Substitutions in a minibinder against a Croceibacter sorting domain protein

The target is a secretion system C-terminal sorting domain-containing protein from Croceibacter: MKKYLLILLVFAAFQISAQTTYTIQWNTSVGDNASLTVELGDTVEWDWNGGFHDVVSDAGSQQSFQSQQTSDSDFVFSVLFDELGTNDYRCTIHPSSMNGTITVVETLSTQDKFRLNLNSYPNPVQDELTITSLLKISKIEVFSMLGKKVLTTQAGSVNMTNIKMGGLQNGLYFVNVTSESGETSVLRVMKK

The starting design is a helical minibinder of 63 residues: QEKLSEAEEKLLAAIFEQLLDYYKENPSKAVEKSLKELIKNAPSEALRKFMLKKFKEYIKENQ

Modelled complex:
């Protein structure tokens, strides 16, 4: 009786996390957004938005995957990741600008999902910084090296937003990003 | 006084750690000055002590 109740509670505690689908905007400006840390069983989609590309796993990757080559801007390539470990990959047409790593781990907290899949580009930035996030963004705050808040922006429940940094002096900045659910993470950005 | 909002303290601590990490790979007098200014101008004694501890740990680890 009590033994079966304990077993039931243990099984309930092992509830599998809901699968997440991550989307990568796949173009020559992808930068750090080509790299994600995902849970076992998650799906990554590469969404073409211009240009002739493919997605091909490197020889050392945990999983083998290869898309067709195409310039169809509506094309999406999807891979379910069901093996732990790292998966280096690239566009074979633009290997130096279009490459990344998908790291598969057993579980992630919501804070870790936010932190590990939050990216900004370009770095260094001149005029506009693009921030991409797995979680919906609510607020972005930019700080100088002396800790002074120099910009703040409310984002309208988006996974991608732009920040105008052209008016800032050159130097190092820290970008605090807050998700709609309250997770926070700080990115380091060089302004040139 | 020492009870600044938890969010504010976490944010300033995170900025300091990010700047310290940058300094480890890109040492310069300008960045060192910024680290010292963050410590000097920390809005609470608890945060200042935290920043000083992290800075001392870096110096000790790199001697």
């Amino acid at each position: 009786m009590k033994k079966y109740l304990l077993i039931l509670l243990v099984f309930a505690a092992f509830q599998i996390s809901a699968q997440t689908t991550y989307t990568i905007q796949w173009n020559t400006s992808v930068g750090d957004n080509a790299s994600l840390t995902v849970e076992l069983g998650d799906t990554v989609e590469w969404d073409w938005n211009g240009g002739f590309h493919d997605v091909v796993s490197d020889a050392g990757s945990q999983q083998s995957f290869q898309s067709q080559q195409t310039s169809d801007s509506d094309f999406v390539f999807s891979v379910l990741f069901d093996e732990l470990g790292t998966n280096d990959y690239r566009c074979t047409i633009h290997p130096s600008s279009m490459n990344g790593t998908i790291t598969v781990v057993e579980t992630l907290s919501t804070q870790d999902k936010f932190r590990l899949n939050l990216n900004s580009y370009p770095n260094p930035v001149q005029d506009e910084l693009t921030i991409t996030s797995l979680l919906k963004i609510s607020k972005i705050e930019v700080f100088s090296m002396l800790g002074k808040k120099v910009l703040t922006t409310q984002a309208g429940s988006v996974n991608m937003t732009n920040i105008k940094m052209g008016g800032l002096q050159n130097g190092l900045y820290f970008v605090n990003v807050t998700s709609e659910s309250g997770e926070t993470s700080v990115l380091r950005v060089m302004k040139k | 006084q020492e009870k600044l909002s938890e969010a504010e303290e976490k944010l300033l601590a995170a900025i300091f750690e990010q700047l310290l990490d940058y300094y480890k790979e890109n040492p310069s007098k300008a960045v060192e000055k910024s680290l010292k200014e963050l410590i000097k101008n920390a809005p609470s004694e608890a945060l200042r002590k935290f920043m000083l501890k992290k800075f001392k740990e870096y110096i000790k680890e790199n001697q």

The site is a largely hydrophobic patch. The target's strands supply Phe143, Leu172, Phe174, Asn176, Val186, Arg188 and Met190, and a loop adds Met145 and Leu146. The binder's first helix lies across it with Leu11, Ala14, Ile15, Gln18, Leu19 and Tyr22, while Ser34, Glu37 and Leu38 of the second helix meet the loop. Throughout, residues numbered above 100 belong to the target.

Every structure here is computed, and every verdict on binding comes from a prediction about the interface, not a measurement. Each step modifies the template, meaning the best design so far, and is compared with it.

Step 1. Leu11Lys, Leu19Phe and Leu38Val together come out far behind in the prediction. The variant has no reliable docked position, so its contacts cannot be read. The three leucines had covered the target's Phe143, Met145, Phe174 and Leu146, and with all of them changed at once, no single substitution can be blamed.

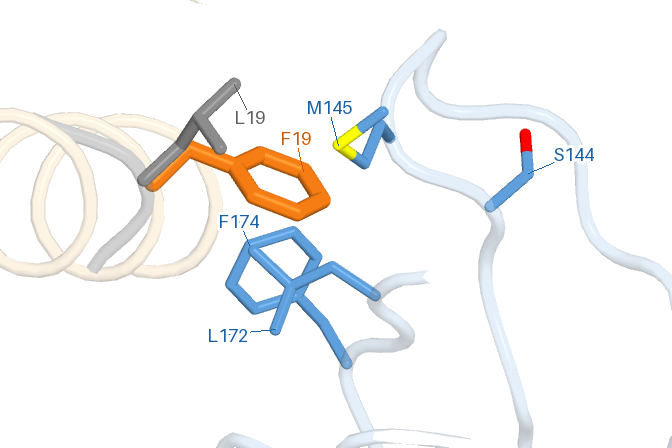
Leu19Phe near the target's Met145, Leu172 and Phe174, with the variant laid onto the template's pose; in the close-ups the old side chain is gray, the new one orange and the target's residues blue. Each close-up shows one of several predicted models, with close polar atoms joined by dashes; only those that persist from model to model count as bonds in the text.

Step 2. With Leu11Tyr, predicted affinity is lower. The tyrosine rests against the target's Phe143 and Asn176, just as the leucine does, so the contacts do not explain the loss. The larger ring finds no new partner, and the template keeps its leucine.

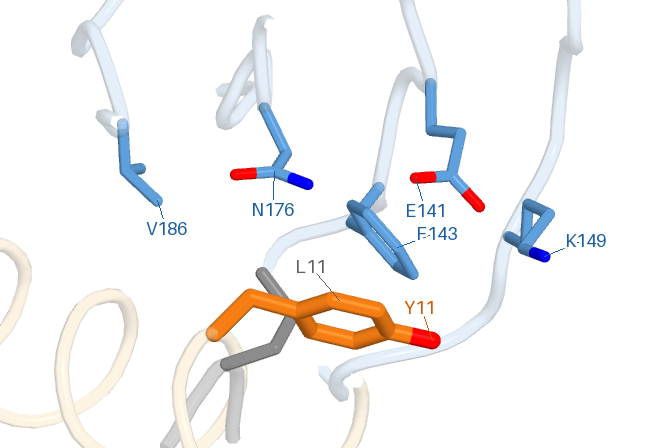
Leu11Tyr beside the target's Glu141, Phe143 and Asn176.

Step 3. The variant carrying Gln18Asp, Ser34Ala and Glu37Val is predicted to bind more weakly. Asp18 gains a salt bridge to the target's Arg188 but gives up the glutamine's hydrogen bond to the Val186 backbone. Ala34 and Val37 keep the existing contacts with Met145 and Leu146, while the binder's Tyr22 loses touch with Met190. Whichever change is responsible, the new ion pair does not rescue the combination.

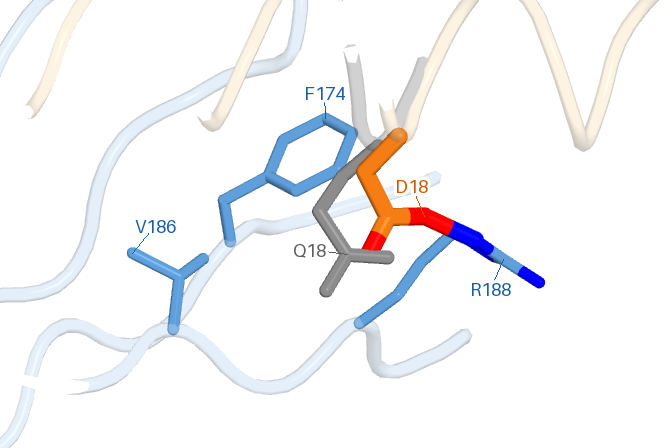
Gln18Asp with the target's Phe174, Val186 and Arg188.

Step 4. Leu11His, Tyr22Trp and Ser34Tyr put the design far behind in the prediction, and it cannot be placed on the target with confidence. All three introduce a new ring, at positions facing Phe143, the Leu172 and Arg188 region, and Met145 respectively. Crowding is plausible, but there is no trustworthy structure in which to check it.

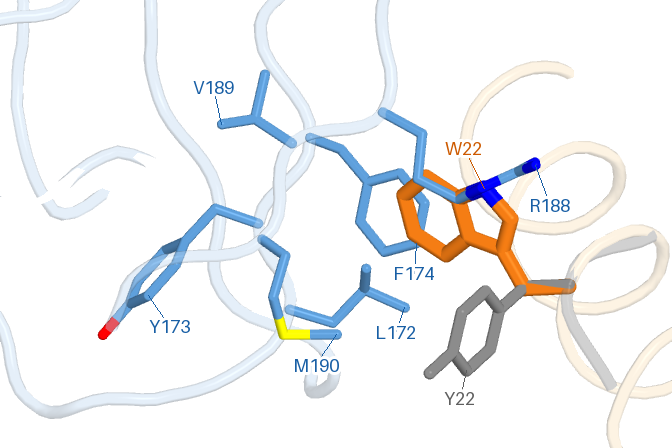
Tyr22Trp near the target's Leu172, Arg188 and Met190, with the variant laid onto the template's pose.

Step 5. Predicted affinity falls with Leu11Met, Leu19Tyr and Glu37Lys. Met11 keeps the leucine's partners, and Tyr19 adds the target's Leu172 to Met145 and Phe174. The binder's Ile15 also reaches Val186, and its Glu25 pairs with Arg188. On the second helix, however, Lys37 lets go of Leu146 and Ser34 leaves Met145. A looser hold on the loop may outweigh the gains along the first helix.

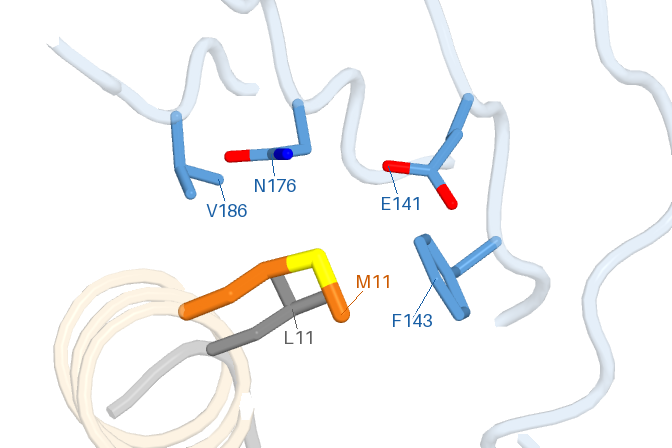
Leu11Met among the target's Phe143, Asn176 and Val186.

Step 6. Ala14Gly comes out behind in the prediction. The alanine's methyl group touches the target's Val186, whereas glycine makes no lasting contact. Glycine also tends to destabilize a helix, so the cost could lie in packing, in helix stability or in both.

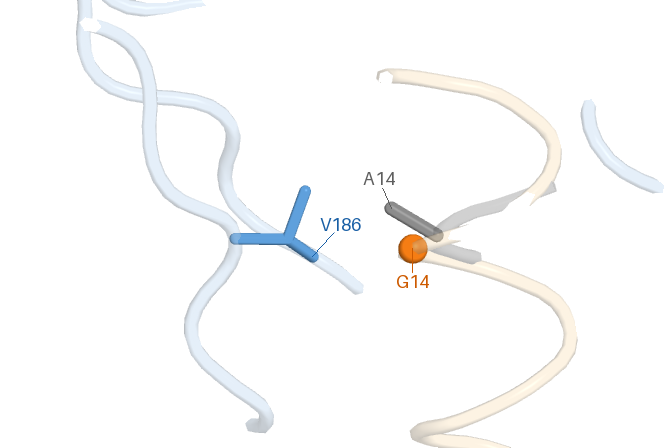
Ala14Gly opposite the target's Val186.

Step 7. Leu19Phe, now on its own, is predicted to bind much more weakly. Leu19 sits against the target's Met145 and Phe174, and with phenylalanine there, no dependable complex emerges. This substitution could by itself account for step 1. Ring size is not a full explanation, though, since the Tyr19 variant of step 5 still docks, albeit with two other changes.

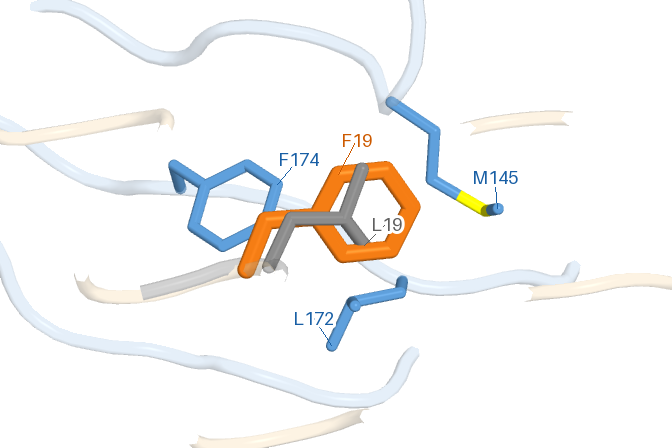
Leu19Phe beside the target's Met145, Leu172 and Phe174.

Step 8. For Ile15Tyr, predicted affinity is far lower. The isoleucine packs against both Phe143 and Phe174 in the middle of the target's patch, and the tyrosine variant has no convincing pose. A long ring with a polar tip is probably hard to accommodate where a compact, branched side chain meets these two phenylalanines.

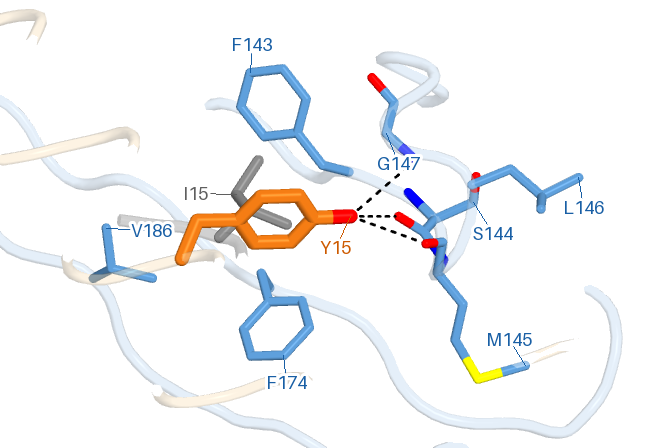
Ile15Tyr with the target's Phe143, Met145 and Phe174.

Step 9. Gln18Met comes out ahead in the prediction. The glutamine touches the target's Phe174 and hydrogen bonds to Arg188 and the Val186 backbone. Methionine gives up those bonds and instead lies along Phe174, Val186, Leu187 and Arg188. Burying a flexible nonpolar chain here seems to be worth more than polar interactions that must compete with water. Met18 enters the template.

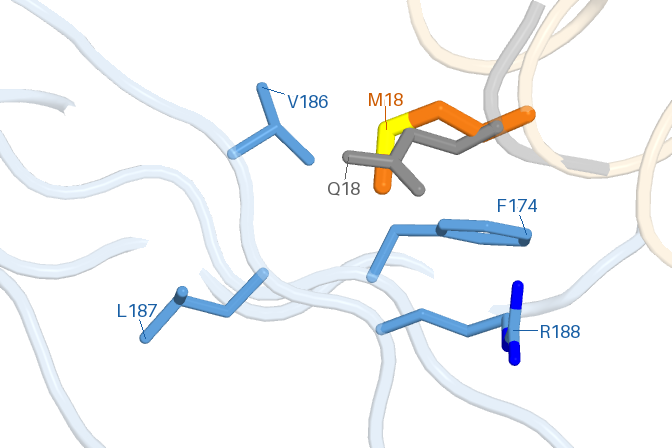
Gln18Met against the target's Phe174, Val186, Leu187 and Arg188.

Step 10. Leu11Gln, Met18Ser and Ser34Pro give a design that is predicted to bind more weakly. Gln11 adds a hydrogen bond to the target's Glu141, and Ser18 restores hydrogen bonding to Arg188, but of the methionine's packing partners it retains only Phe174. The binder's Tyr22 also loses Met190. Pro34 still touches Met145, although proline may strain the helix. The result fits a preference for nonpolar packing at position 18 without isolating it.

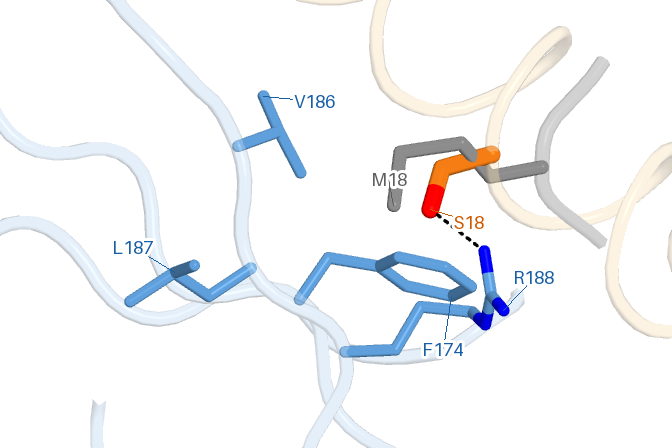
Met18Ser near the target's Phe174, Val186 and Arg188.

Step 11. With Leu38Gln, predicted affinity is higher. The leucine touches only the target's Leu146. Glutamine keeps that contact, extends to Gly147 and forms a hydrogen bond with the backbone of Met145. Loops often leave backbone groups free to accept a partner, which probably explains why an amide suits this position. Gln38 joins Met18 in the template.

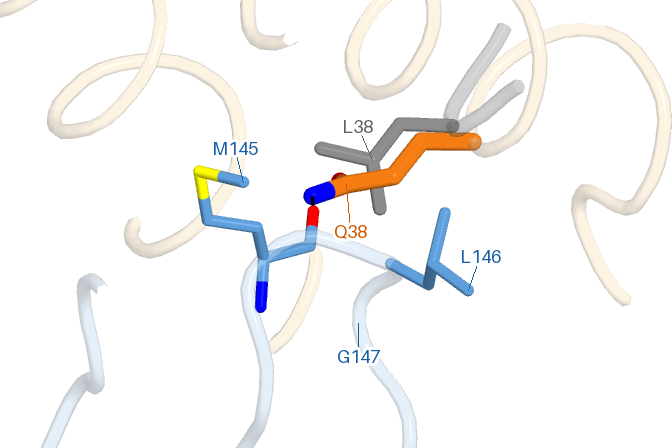
Leu38Gln at the target's Met145, Leu146 and Gly147.

Step 12. Leu11Ile, Leu19Lys and Gln38Thr fall far behind in the prediction, leaving no credible binding mode. Lysine would bring a charge against the target's Met145 and Phe174, and threonine is probably too short to reproduce the glutamine's bond to the loop. Either could be costly, and the effect of Ile11 cannot be separated from theirs.

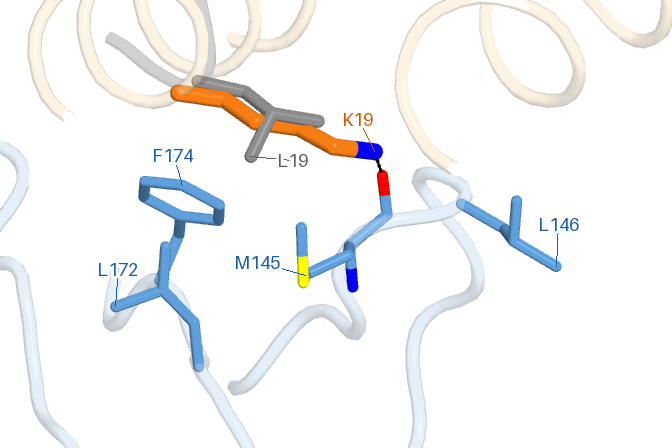
Leu19Lys beside the target's Met145, Leu172 and Phe174.

Step 13. The combination of Leu11Val, Met18His and Leu19Asn is predicted to bind far more weakly, and its position on the target is uncertain. Met18 and Leu19 both cover the target's Phe174 in the template. Making both polar, while also shortening the side chain over Phe143, plausibly removes too much of the hydrophobic face.

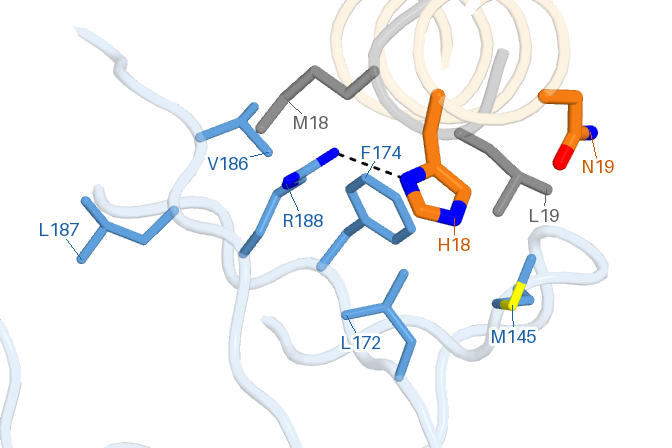
Met18His and Leu19Asn around the target's Met145, Phe174, Val186 and Arg188.

Step 14. Ile15Val, Tyr22Leu and Gln38Trp lower predicted affinity sharply. Again the complex is too uncertain to inspect. The first two trim side chains that meet the target's Phe143, Phe174, Leu172 and Arg188, and the third replaces the amide at the loop with a bulky ring. This step cannot rank the three effects.

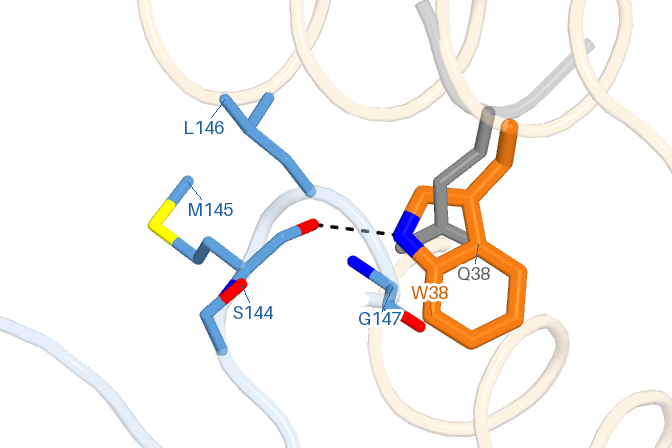
Gln38Trp next to the target's Met145, Leu146 and Gly147.

Step 15. Leu11Lys alone comes out behind in the prediction. The lysine stays on the target's Phe143 and Asn176 and forms a salt bridge with Glu141, but it also approaches the positive Lys139. The binder's Ile15 picks up Val186, while its Glu8 comes close to the similarly charged Glu141. These repulsions may offset the new ion pair, although the loss with uncharged tyrosine in step 2 suggests that leucine's shape matters too.

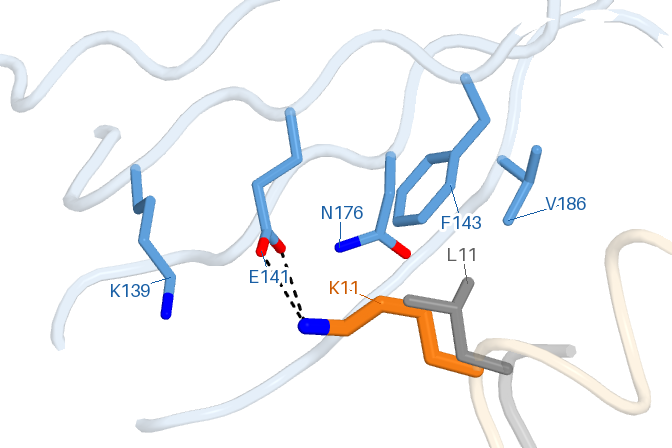
Leu11Lys among the target's Lys139, Glu141, Phe143 and Asn176.

Step 16. Tyr22Leu by itself is predicted to bind much more weakly. In the template the tyrosine ring lies against the target's Leu172 and Arg188, and leucine only grazes them. Reach and a flat face for the arginine to rest on appear to count for more than simple hydrophobicity. This substitution could be enough to explain step 14.

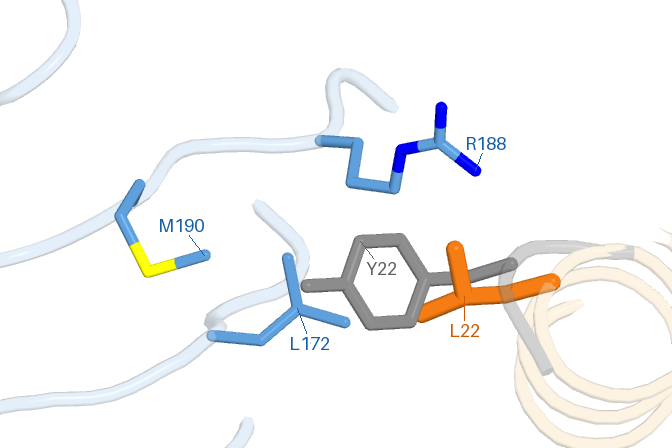
Tyr22Leu with the target's Leu172, Arg188 and Met190.

Step 17. Glu9Phe, Ser34Ala and Lys56Glu together come out ahead in the prediction. Ala34 touches the target's Met145 as the serine does, and neither position 9 nor position 56, on the third helix, has a lasting target contact before or after. The contacts therefore leave the gain unexplained. Alanine favors helices and suits a methionine neighbor, but it was also in the variant that fell behind in step 3, and it is never tested alone. All three substitutions are kept.

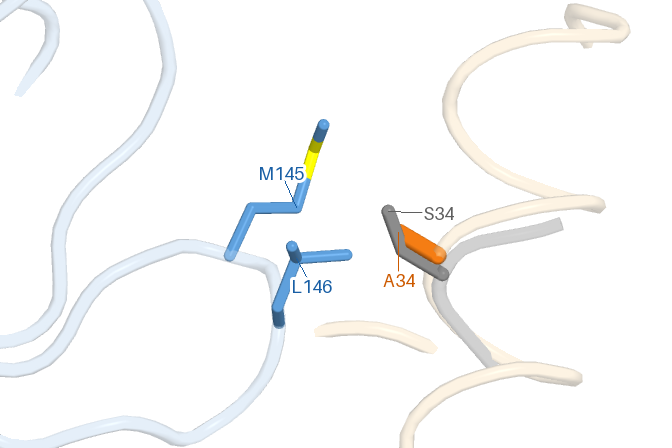
Ser34Ala beside the target's Met145 and Leu146.

The best design overall carries Glu9Phe, Gln18Met, Ser34Ala, Leu38Gln and Lys56Glu. It has a confidently modelled interface and is predicted to bind far more tightly than the starting design.

Its sequence is: QEKLSEAEFKLLAAIFEMLLDYYKENPSKAVEKALKEQIKNAPSEALRKFMLKKFEEYIKENQ

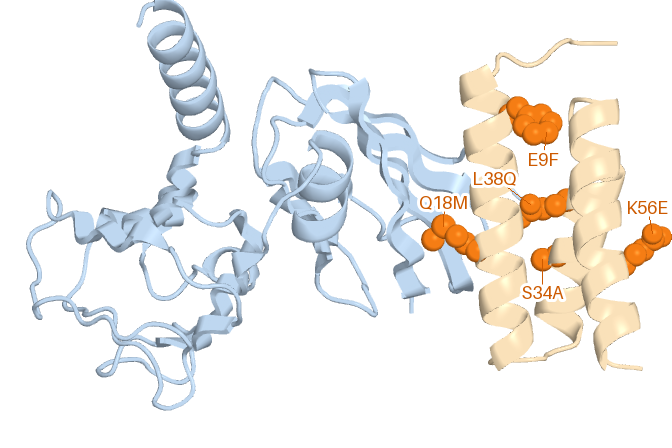
The whole final complex, with the target pale blue, the binder pale orange and the side chains that differ from the start shown as orange spheres.

For this target, the predictions favor a closely fitted nonpolar face on the binder's first helix. Leu11 covers the target's Phe143 and Asn176, Ile15 meets Phe143 and Phe174, and Leu19 spans Met145 and Phe174. Position 18 does best with a long, flexible methionine along Phe174, Val186 and Arg188, and position 22 with a tyrosine that reaches Leu172 and Arg188. Alanine is preferred to glycine at 14.

On the second helix, they favor a glutamine at 38 that can hydrogen bond to the backbone of the target's Met145 while packing against Leu146 and Gly147. Ala34 and Glu37 complete the hold on this loop, though neither is tested in isolation.

The clearest things to avoid are tyrosine at 15, phenylalanine at 19 and leucine at 22, each of which alone causes a large predicted loss. Tyrosine or lysine at 11 costs less but is also disfavored. Added salt bridges are no substitute for fit, since every variant seen to gain one, with the target's Glu141 or Arg188, comes out behind in the prediction.